# Mutations in a minibinder against a DUF6966 domain-containing protein

The starting design was an 88-residue helical minibinder, modelled against loops and adjoining helices of a DUF6966 domain-containing protein from Bacteroidales.

Target sequence: MEKEIRKILLEIIELLEIVGEYNWTTTLKRLYADNVSPQKDWLRKIKSLFGGMGSFTDLVLMRNGIFCIDENNKLDQLRDRLYNRMAQSFVELNNSEKSQ

Starting design: GKTLEELAQEMTRAYAEILEFLKKLYPEDKARRIAAYFVMSYLRGQEEKIRKMALEEMGMSDEDLEELLRLLKKIADAIDEYRRVRAQ

Predicted complex (target, then binder):
């Protein structure tokens, strides 16, 4: 579960590095490397990537002023996977807490 | 018909037009964030979300919103045509 989210984060980081997008790589690498935060706090940090206008959700990839069709499509797919997996992890944690 | 290279150039020019339009209304840093928001929202089929944000939150005039939507359709049409040509 946590392994799936880290895999998606790594794929995103690698894609951003290929196109030279630096604004988000530091934040994503920090999230990828975090193995000390409680899982719910870690998921909240990941959820904050999907904020309002100008958040990671709206990142558009350009390379030397050229719109990167394939990379933008891949990024949008990865963002969708990350969001869905993160949301599922919240549901699983909330269900575990209710059973206490 | 248009080549894949011509369509890629159209997409790049269309994005630049959106950015230049928004730079007339907002400082460049804000205009870049707004452009990304509108392009991604439009490509996800969220035109009503764009209309609401532009009119209600940003105070954009109806005239400016219609120009924005025209420009957004331009990049979306180029992307759609690129995908159709590429799949042939």

On binder helix 1, M11 lay against target I69, Y15 covered target V60 and M62, and T12 touched target I66 while hydrogen-bonding to the backbone of target F67. Helix 2 ran across target M53, G54, D58 and V60, with its R44 reaching target T57 and D76. Helix 4 met target F67, I69 and D70.

All structures and outcomes here were computed, and no affinity was measured. Each trial was compared with the best design so far, called the template. Residues belong to the binder unless marked as the target's.

## Trial 1: Y15→I/I75→S

The pair Y15→I/I75→S was predicted to be damaging. Y15 had rested on target V60 and M62, and I75 on target F67, but the variant could not be placed reliably. Both mutations removed nonpolar surface, and either could have been responsible.

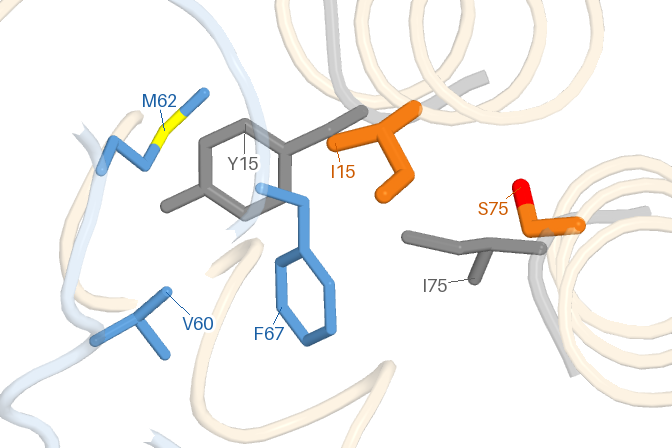
Y15→I/I75→S near target V60, M62 and F67, with old side chains gray, new ones orange and target residues blue. The close-ups each come from a single predicted structure, whose polar contacts are dashed; some don't hold up in repeat predictions, and the text doesn't count them.

## Trial 2: Y15→L/I75→G

With Y15→L/I75→G, predicted affinity was lower, and no dependable binding arrangement emerged. Leucine may not have matched the ring's reach over target V60 and M62, while glycine offered target F67 no side chain and tends to destabilize helices. The two effects were not separated.

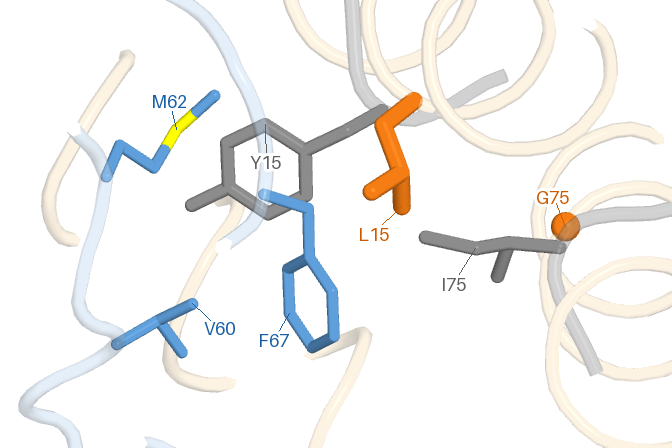
Y15→L/I75→G beside target V60, M62 and F67.

## Trial 3: T12→I

T12→I made the design less likely to bind, by the model, and left its position uncertain. Isoleucine keeps threonine's branched shape but has no hydroxyl, so loss of the hydrogen bond to the target F67 backbone was a plausible cause.

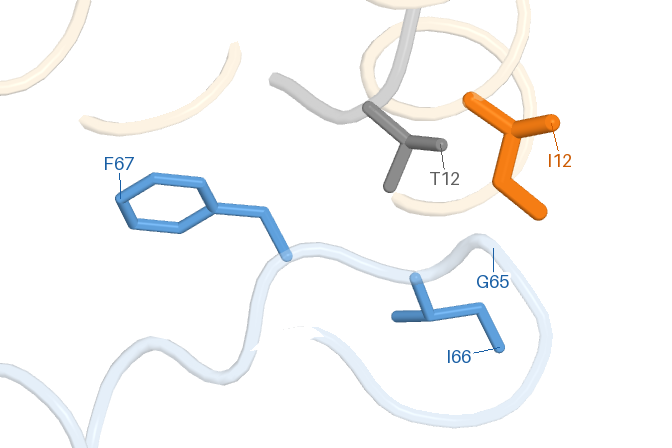
T12→I with target G65, I66 and F67.

## Trial 4: R44→Y/R86→K

The R44→Y/R86→K variant was inferior by the score. R44 had hydrogen-bonded to the backbone of target T57 and formed a salt bridge with target D76, while R86 paired with target D70. Tyrosine cannot form a salt bridge, though lysine can. With two mutations and no reliable placement, the cause remained open.

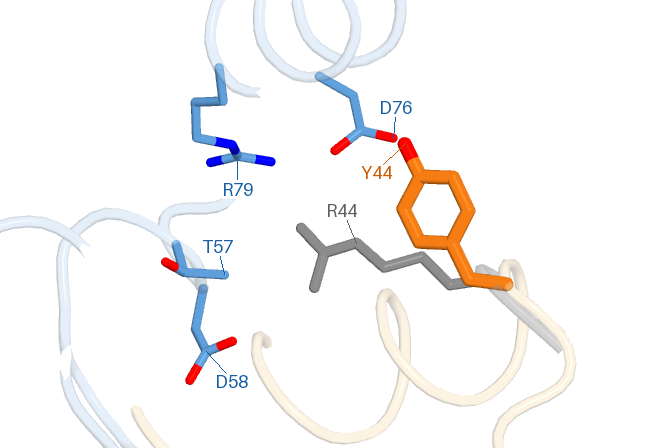
R44→Y, overlaid on the template's pose, with target T57, D58, D76 and R79.

## Trial 5: A8→T

A8→T was predicted to be strongly advantageous, and the variant became the template. Alanine had made no consistent contact, and threonine only grazed target I66 and F67. Elsewhere, M11 gained packing on target F67 and I79 on target I69, while A36 lost target V60. The binder may have settled better around the target loop, although these modest shifts did not fully explain so large a gain.

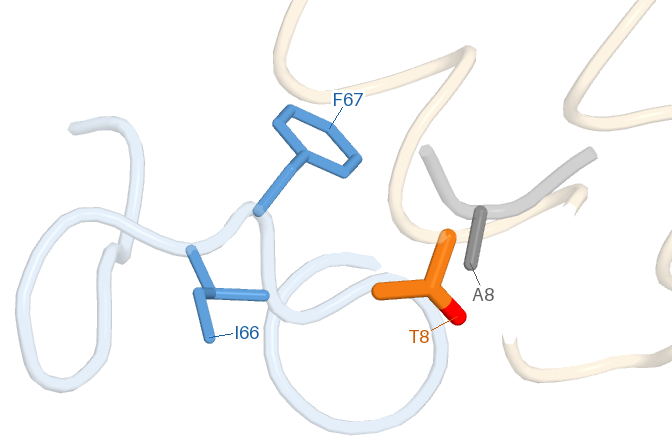
A8→T next to target I66 and F67.

## Trial 6: A36→V/R86→A

The modelled interface deteriorated sharply with A36→V/R86→A. A36 had sat against target D58, and R86 had paired with target D70. The variant's own contacts were uncertain, so crowding by the branched valine and removal of the salt bridge both remained possible causes.

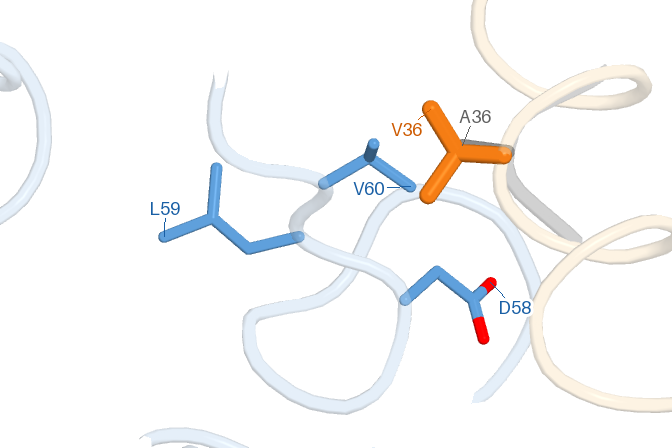
A36→V, superimposed on the template's pose, with target D58, L59 and V60.

## Trial 7: R33→K/R83→Y

Predicted affinity was higher with R33→K/R83→Y, and both mutations were carried forward. K33 lay against target G54, as arginine had. R83 had hydrogen-bonded to target N73, whereas Y83 packed against target I69 and N73 and hydrogen-bonded to target D70. Y82 also gained packing and a hydrogen bond with target D70, though I75 and I79 lost their packing on target F67. A ring bearing a hydroxyl seemed suited to this partly polar patch, but the trial did not isolate it.

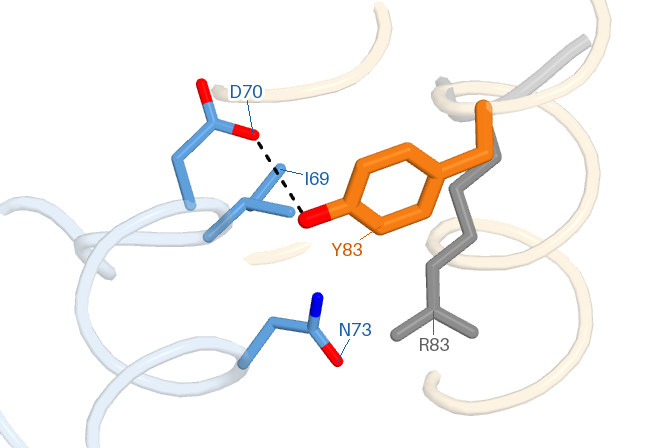
R83→Y among target I69, D70 and N73.

## Trial 8: A36→Y

A36→Y was far inferior by the score. Alanine had contacted only target D58, while tyrosine also reached target L59 and V60 and hydrogen-bonded to the latter's backbone. However, Y15 shifted from target V60 to target M62. The added contacts may have come at the cost of a close fit between the proteins.

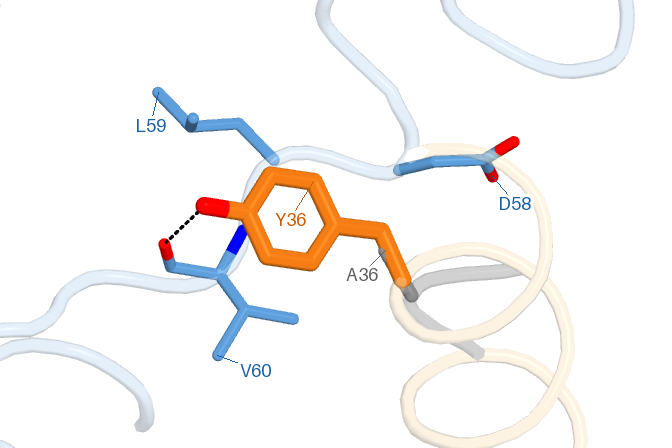
A36→Y alongside target D58, L59 and V60.

## Trial 9: Y83→K

Y83→K lowered predicted affinity. Lysine only brushed target N73, giving up tyrosine's packing on target I69 and its hydrogen bond to target D70. It formed no salt bridge with that aspartate, and renewed packing of I75 and I79 on target F67 did not compensate. This supported a contribution from tyrosine itself in trial 7.

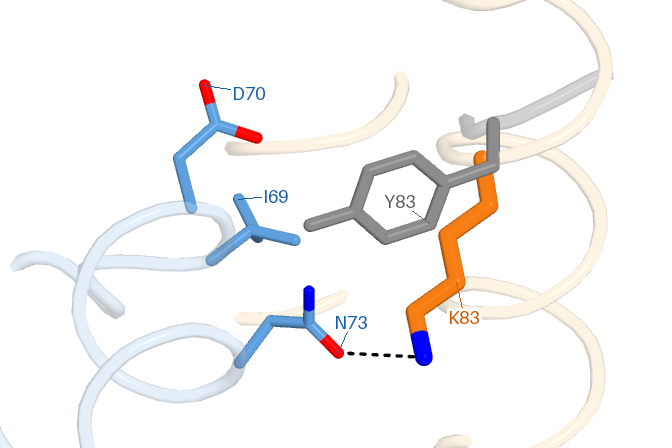
Y83→K with target I69, D70 and N73.

## Trial 10: M58→E/Y82→F

By the model, M58→E/Y82→F was less likely to bind. F82 kept the contact with target I69 but lost both packing and the hydrogen bond with target D70. On helix 3, M58 had no lasting contact, and E58 scarcely reached target M53. The missing hydroxyl offered the more direct explanation, although the new charge could also have mattered.

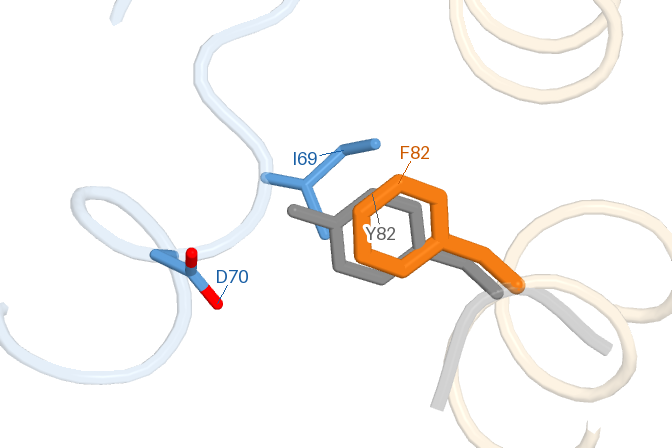
Y82→F beside target I69 and D70.

## Trial 11: R44→N/I75→S

R44→N/I75→S was predicted to be severely damaging, and no trustworthy complex was obtained. Short, neutral asparagine could not replace arginine's salt bridge with target D76 and probably fell short of target T57. I75 had only marginal contact with target F67 in this template, but serine might also have disturbed the binder's own packing.

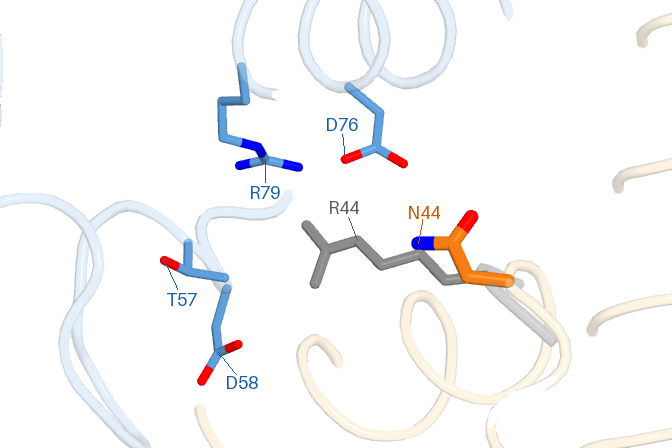
R44→N, laid onto the template's pose, with target T57, D58, D76 and R79.

## Trial 12: M40→R

With M40→R, the modelled interface deteriorated greatly. Methionine had lain against target D58, V60 and D76. Arginine lost the valine contact, formed a salt bridge with target D76 and took over the hydrogen bond from R44 to the target T57 backbone. It also sat near the like charge of target R79. The new polar contacts apparently did not make up for methionine's uncharged packing.

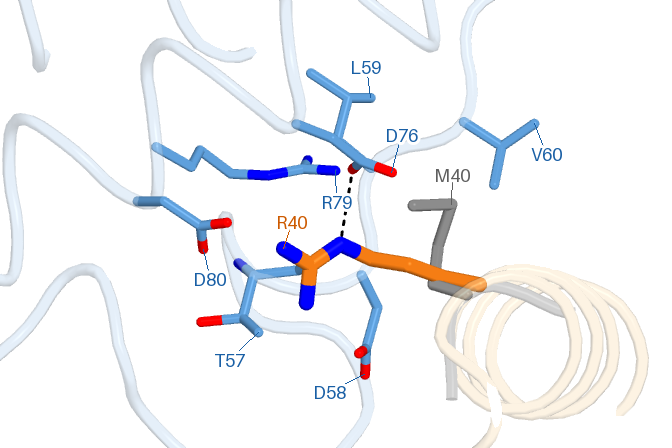
M40→R amid target T57, D58, V60, D76, R79 and D80.

## Trial 13: T12→V

Predicted affinity was much lower for T12→V, and the binder found no well-defined position. Valine is nearly the same size and shape as threonine, with a methyl in place of the hydroxyl. Together with trial 3, this pointed to the hydrogen bond with the target F67 backbone as the main contribution of T12.

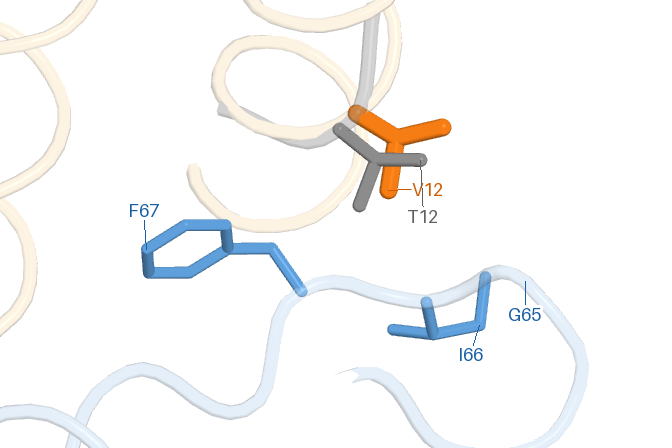
T12→V, overlaid on the template's pose, with target G65, I66 and F67.

## Trial 14: M40→R/R86→K

The combination M40→R/R86→K was far less likely to bind, by the model. K86 preserved the salt bridge with target D70. R40 kept contact with target V60 this time and again paired with target D76 near target R79, while R44 lost its own bridge to that aspartate. M40→R had been very costly alone, so it could account for this result.

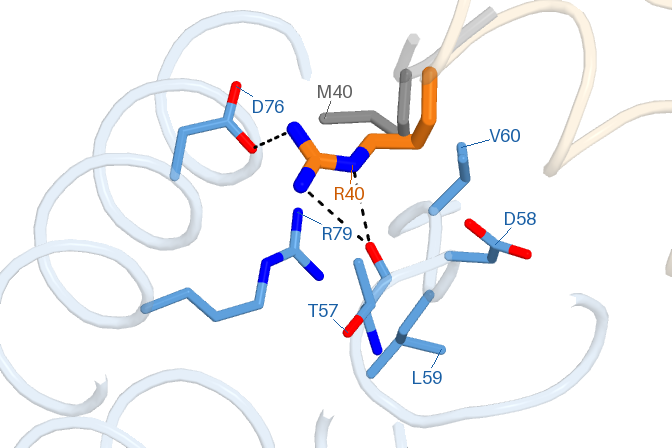
M40→R with target T57, D58, V60, D76 and R79.

## Trial 15: M40→E

M40→E was predicted to be highly damaging. Glutamate retained packing on target V60 and formed a salt bridge with target R79, but lay close to the negative target D76. The hydrogen bonds from R44 to target T57 and from Y82 to target D70 disappeared. Either charge at position 40 thus met a like charge on the target, which may explain the preference for neutral methionine.

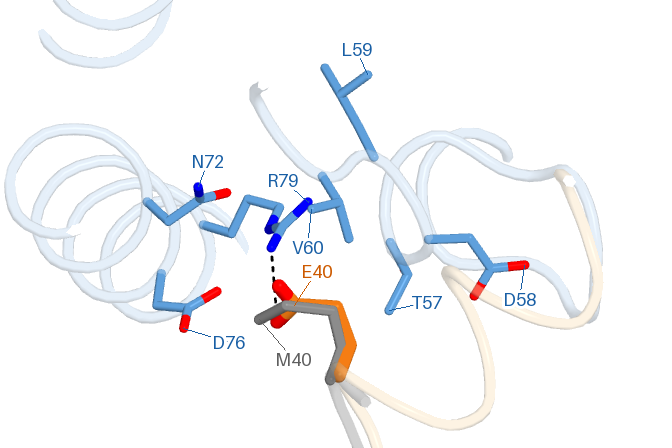
M40→E surrounded by target D58, V60, N72, D76 and R79.

## Trial 16: T8→W

By the score, T8→W was greatly inferior. Threonine had skimmed target I66, F67 and I69, whereas the tryptophan variant could not be positioned with confidence. The large indole ring probably needed more room than this edge of the interface allowed.

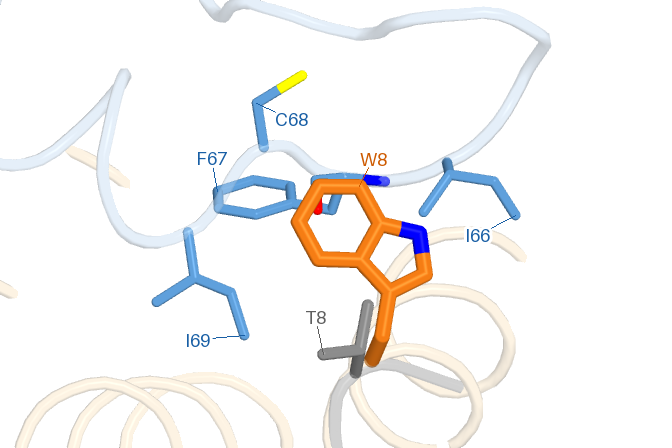
T8→W, superimposed on the template's pose, with target I66, F67, C68 and I69.

## Trial 17: M11→A

The modelled interface improved with M11→A, which was retained. Methionine had contacted target F67 and I69, and alanine kept only the latter. Meanwhile, I75 and I79 regained their packing on target F67. The shorter side chain may have let that ring settle against helix 4.

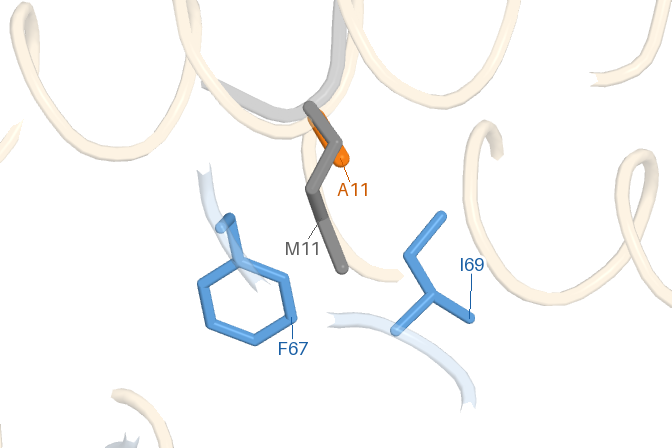
M11→A next to target F67 and I69.

## The final design and the target's preferences

The best design carried A8→T/M11→A/R33→K/R83→Y. Its predicted affinity was far higher than that of the starting design, and its interface was modelled with confidence.

Final design: GKTLEELTQEATRAYAEILEFLKKLYPEDKARKIAAYFVMSYLRGQEEKIRKMALEEMGMSDEDLEELLRLLKKIADAIDEYYRVRAQ

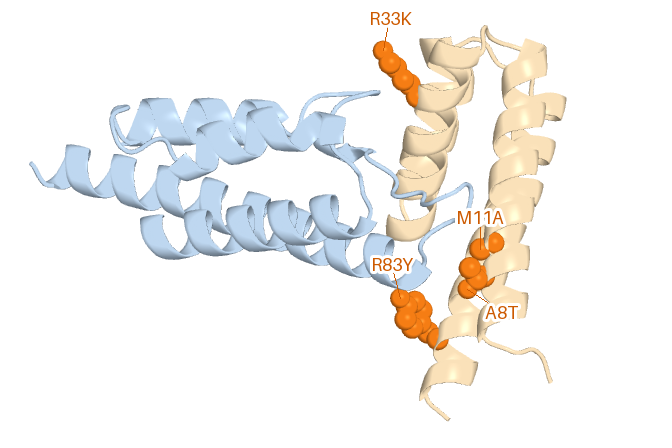
The whole final complex, with the target pale blue, the binder pale orange and side chains that differ from the start as orange spheres.

The predictions favored well-placed hydroxyls: T12 toward the target F67 backbone, and Y83, probably with Y82, toward target D70, their rings resting on target I69. They also favored neutral, flexible M40 against target D58, V60 and D76, and small side chains at positions 8 (threonine), 11 and 36 (alanine).

The modelled interface also included aromatic Y15 over target V60, M62 and F67, nonpolar I75 and I79 against target F67, and positive R44 and R86 opposite target D76 and D70, respectively. Evidence for these was weaker, since I79 was never varied and the others changed only in double mutations.

The predictions argued against bulky rings at positions 8 and 36, purely nonpolar replacements for T12, lysine at 83 and either charge at 40, even where a mutation added a hydrogen bond or salt bridge.